# Fitting a minibinder to a helical face of a DUF7673 protein

A surface that mixes hydrocarbon with charge poses two problems at once. Its nonpolar groups need partners of complementary shape, while its charged groups must either stay hydrated or find polar partners. The site considered here, on a DUF7673 domain-containing protein from Hyphomicrobiales, was of this kind: a largely helical face that displayed leucine, phenylalanine and alanine alongside arginine and glutamate.

Target sequence: MEDRVRFALEKLLNVAHEDTGQGLRVANFLLAWWNAEVHGGFDLTDLSNVDPHIGEDMATIFTFLAREDDVVYPYDYRSEIEQIIGRWRPQAESA

Starting minibinder, 67 residues: SNVTEKDVEQAKEIVREVAPDLTEDDVEYVARFLLDVGELTVDEIRGLPSSVVSTLIQMALLIKKAQ

All structures and binding outcomes described here were predicted by computation, and none was measured.

In the starting model, the binder's fourth helix lay against target L47, A59 and F62, while binder E39 and E44 formed salt bridges with target R4 and R67, respectively. Each step was made on the working design, the best sequence so far, and judged against it.

## Step 1: E39S+M59G

The calculation strongly disfavored E39S+M59G. Binder E39, in a loop, had paired with target R4, and binder M59, in helix 4, had rested against target L47, A59 and F62. The variant could not be placed reliably on the target. Serine removes a charge, while glycine removes a side chain and tends to loosen a helix, so either substitution could have been responsible. Neither was kept.

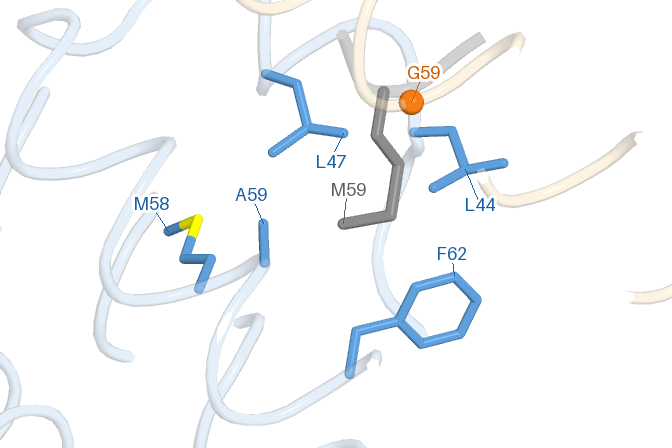
M59G beside target L44, L47, M58, A59 and F62, with the old side chain in gray, the new residue in orange and the target residues in blue. Throughout, dashed lines are the polar contacts of just the one model drawn; the description keeps to bonds found in a majority of the models.

## Step 2: L40E

L40E was strongly disfavored and was discarded. The binder's loop leucine had lain against target T63 and R67, whereas glutamate found no lasting partner. Elsewhere, binder D36 came near the like-charged target E56, and binder K65 left target S48. A nearby arginine evidently did not guarantee a salt bridge that could repay the lost nonpolar packing.

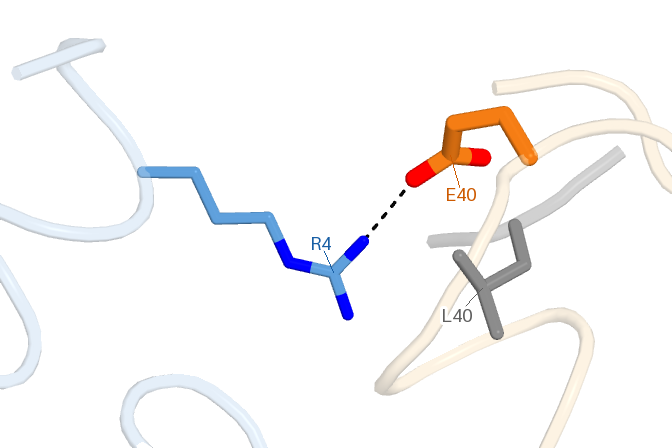
L40E with target R4, the old binder superimposed on the new pose.

## Step 3: M59F

M59F, too, was heavily disfavored, leaving the working design unchanged. Binder M59 had fitted among target L47, A59 and F62, but phenylalanine gave no dependable binding mode. Since both side chains are hydrophobic, shape was the likely difficulty: methionine can bend into spaces that exclude a rigid ring.

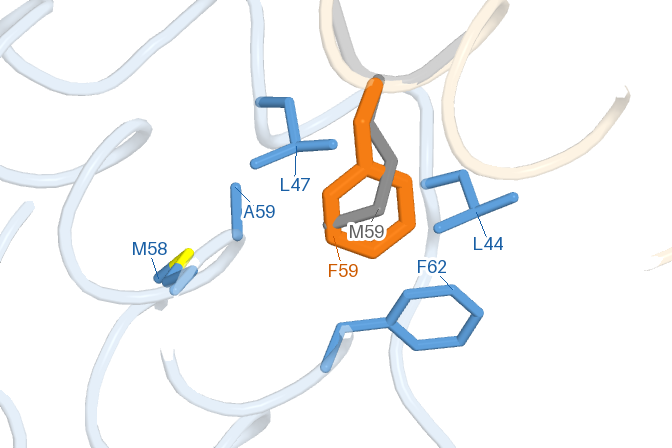
M59F among target L44, L47, M58, A59 and F62.

## Step 4: L48P

The calculation disfavored L48P, and leucine was retained. This binder loop residue had only grazed target A66, and proline made no persistent contact. The backbone of binder G38 and E39 gained hydrogen bonds to target R67, but binder L40 lost target T63 and R67, and binder K65 lost target S48. Proline's restricted backbone may have shifted the neighboring interface.

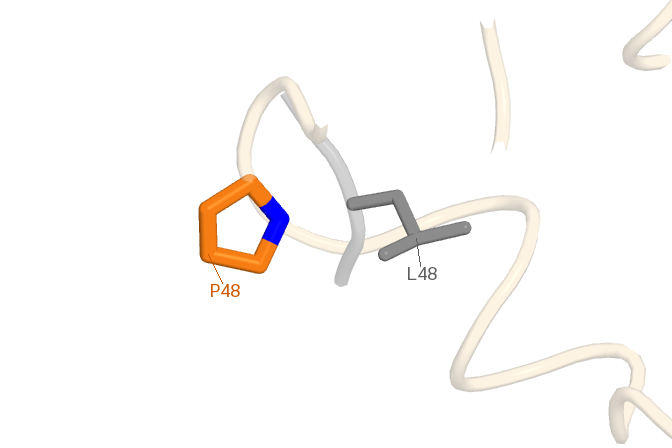
L48P with the old binder overlaid on the new pose and no target residue near enough to draw.

## Step 5: L56I+M59F

The pair L56I+M59F was strongly disfavored and was dropped. Both original helix 4 residues had touched target F62, and the variant had no well-defined position on the target. M59F alone had already behaved this way, so the effect of the β-branched isoleucine remained unknown.

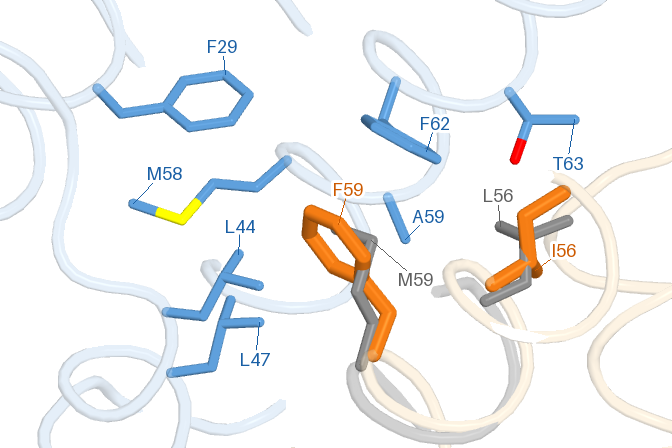
L56I+M59F with target F29, L44, L47, M58, A59, F62 and T63.

## Step 6: F33W+M59S

F33W+M59S was disfavored by a wide margin and set aside. Binder F33, in helix 2, had joined binder M59 in covering target A59, and no reliable complex emerged after their replacement. Small, polar serine probably could not replace methionine's packing, although the bulkier tryptophan may also have interfered.

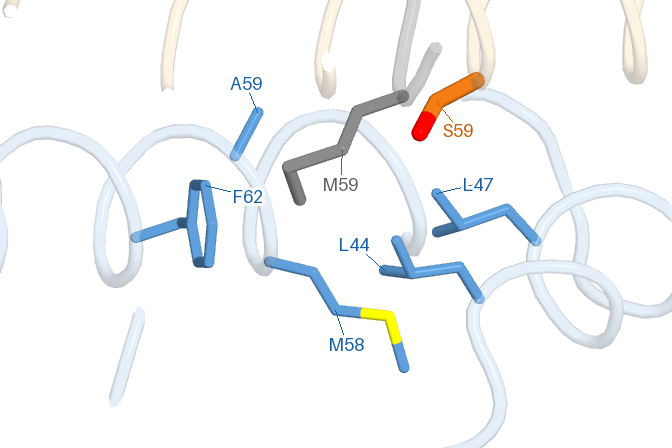
M59S facing target L44, L47, M58, A59 and F62.

## Step 7: L48F

L48F was favored by the calculation and entered the working design. Where leucine had merely brushed target A66, phenylalanine lay against both A66 and R67. Binder E39 also gained a backbone hydrogen bond to target R67. The ring plausibly reached farther from the loop, offering a flat surface to the alanine methyl group and the arginine side chain.

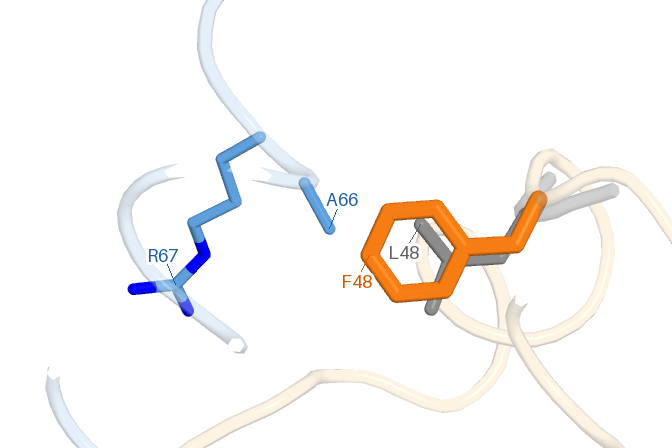
L48F beside target A66 and R67.

## Step 8: L62A

The calculation favored L62A, which was carried forward with L48F. In helix 4, leucine had contacted target L44, T45 and L47, of which alanine kept only L47. Meanwhile, binder M59 gained contact with target M58. Alanine suits a helix, and its small size may have let this one settle more closely against the target.

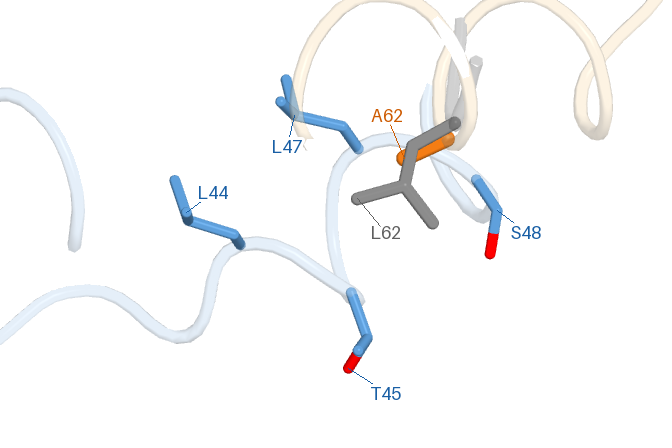
L62A near target L44, T45, L47 and S48.

## Step 9: K65E

K65E was neither favored nor disfavored, so lysine stayed. Near the end of helix 4, binder K65 had leaned on target S48, which glutamate only skimmed. The tolerance of a charge reversal suggested that this contact contributed little.

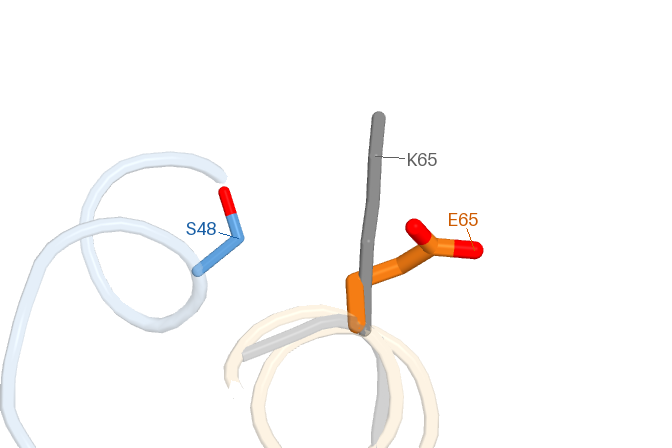
K65E next to target S48.

## Step 10: L40A+F48D

L40A+F48D was sharply disfavored and was not adopted. Binder L40 had covered target T63, whereas alanine scarcely reached target R67. Aspartate at binder position 48 kept none of the ring's packing against target A66 and R67. Both loop positions lost nonpolar surface, a likely cause, but their shares could not be separated.

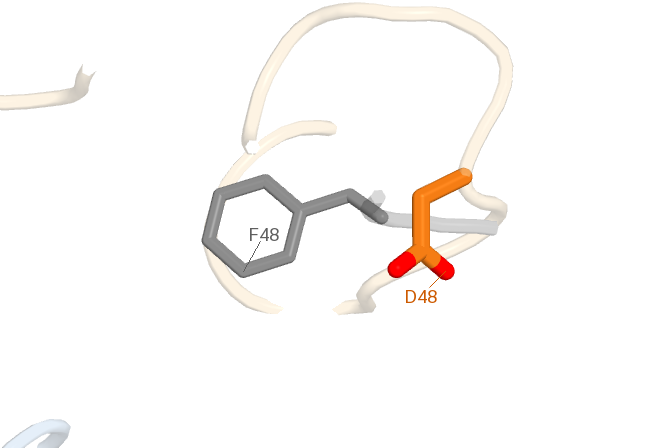
F48D with the old binder superimposed on the new pose and no target residue within drawing distance.

## Step 11: I63Y

The calculation strongly disfavored I63Y, and isoleucine remained. From helix 4, binder I63 had sat against target P52, G55 and E56, but tyrosine left the binder's placement uncertain. Packing over a glycine brings a side chain close to the target backbone, where a long phenolic ring may not have had room.

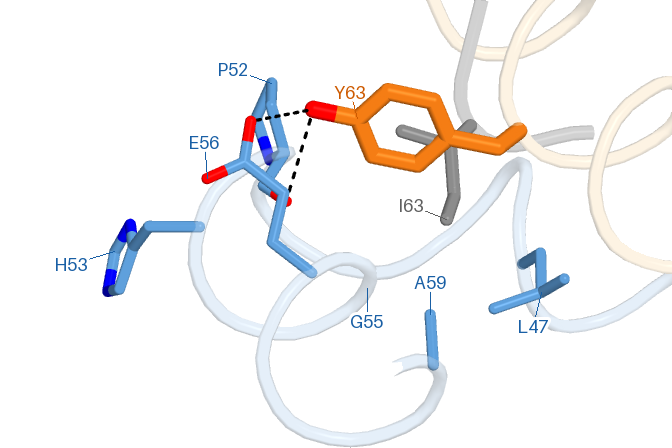
I63Y with target L47, P52, H53, G55, E56 and A59.

## Step 12: E39D

E39D made no appreciable difference to the calculation, and glutamate was kept. Aspartate preserved this loop position's packing and salt bridge with target R4, as well as its backbone hydrogen bond to target R67. Either length of acidic side chain appeared to serve.

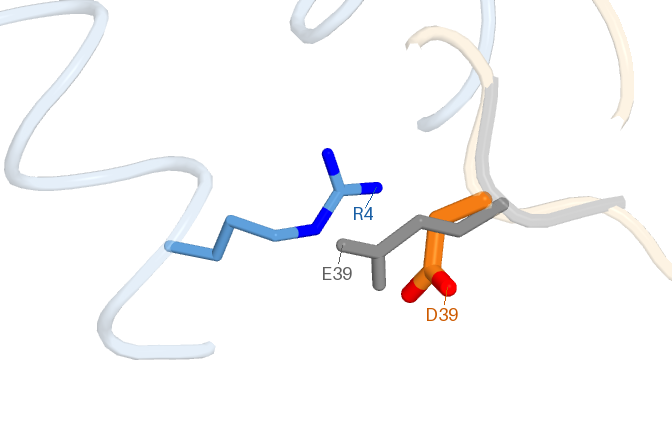
E39D beside target R4.

## Step 13: V37P+L40I

V37P+L40I was favored, and both loop substitutions joined the working design. Proline retained valine's backbone hydrogen bond to target R4 and its contact with target E56, while isoleucine stayed on target T63. Binder V52 gained target A66, and binder I63 lost target E56. The unchanged local partners did not explain the improvement. A stiffer loop was one possibility, but neither substitution was tested alone.

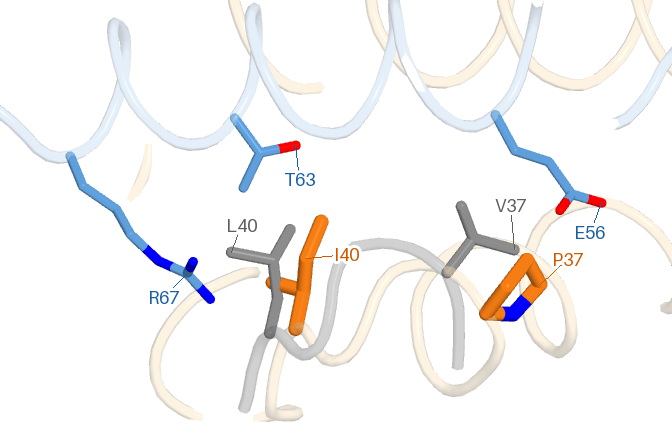
V37P+L40I with target E56, T63 and R67.

## Step 14: Q58W

Q58W was heavily disfavored and was discarded. Glutamine and tryptophan at this helix 4 position both touched target L44, although binder K65 lost target S48 in the variant. Given the tolerance of K65E, that loss hardly accounted for the outcome, and the cause remained unclear.

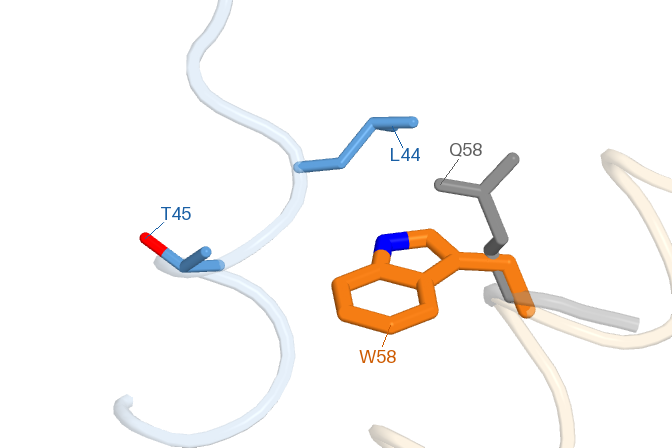
Q58W near target L44 and T45.

## Step 15: V52L

The calculation strongly disfavored V52L, so valine stayed. Early in helix 4, binder V52 had nestled against target F62 and A66, whereas leucine yielded no trustworthy arrangement of the two proteins. An extra carbon and different branching may have been too much for a snug space.

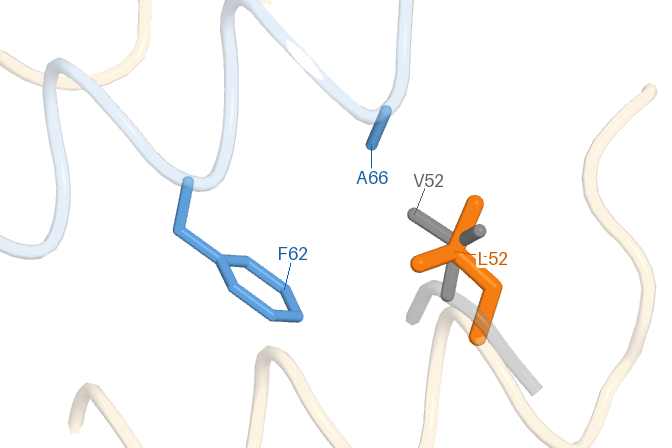
V52L facing target F62 and A66.

## Step 16: F48Y

F48Y was disfavored by a large margin, and phenylalanine was retained. The binder's ring had packed against target A66 and R67, but tyrosine made only glancing contact with target T63 and R67. Its hydroxyl may have been difficult to fit or bury, consistent with a preference for a large, wholly nonpolar side chain in this loop.

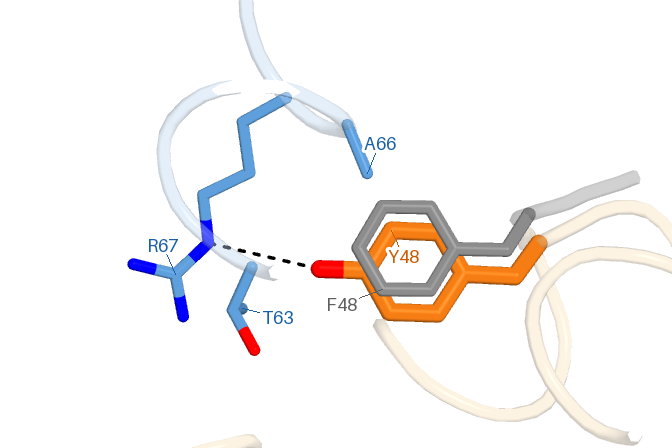
F48Y beside target T63, A66 and R67.

## The resulting design: V37P+L40I+L48F+L62A

The best design overall was the one reached in step 13. The calculation strongly favored it over the starting binder, and its interface was predicted with confidence.

Final sequence: SNVTEKDVEQAKEIVREVAPDLTEDDVEYVARFLLDPGEITVDEIRGFPSSVVSTLIQMALAIKKAQ

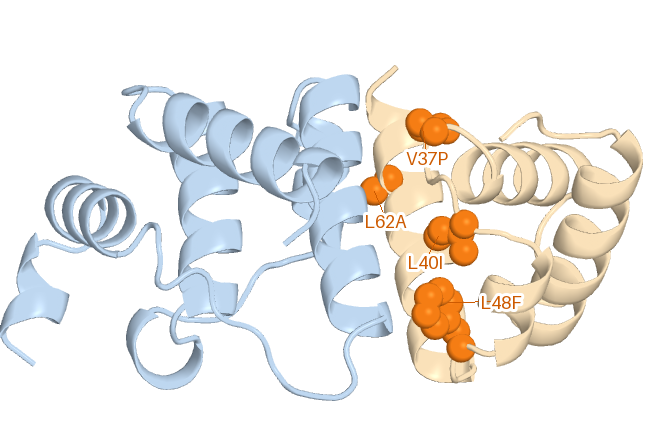
The whole final complex, with the target in pale blue, the binder in pale orange and the side chains that differ from the start as orange spheres.

## What the target wants from a binder

The predictions favored a closely fitted nonpolar face on binder helix 4: compact V52 against target F62 and A66, flexible M59 among target L47, M58, A59 and F62, and aliphatic I63 over target P52 and G55. Binder F33, T55 and L56 added to this face, though their roles were not isolated. At binder position 62, alanine was preferred to leucine.

In the binder's loops, the predictions favored phenylalanine at 48, and proline at 37 together with isoleucine at 40. Either acidic residue at 39 paired with target R4, while binder E44, never varied, paired with target R67. Binder position 65 tolerated either charge.

The substitutions to avoid, according to the calculation, were larger side chains at binder positions 52, 58, 59 and 63, glutamate at 40, and proline or tyrosine at 48. Very small residues at 40 or 59 and aspartate at 48 were also disfavored, though only in combination with other changes. Across this site, the predicted gains appeared to depend more on matching shape than on adding hydrophobic bulk.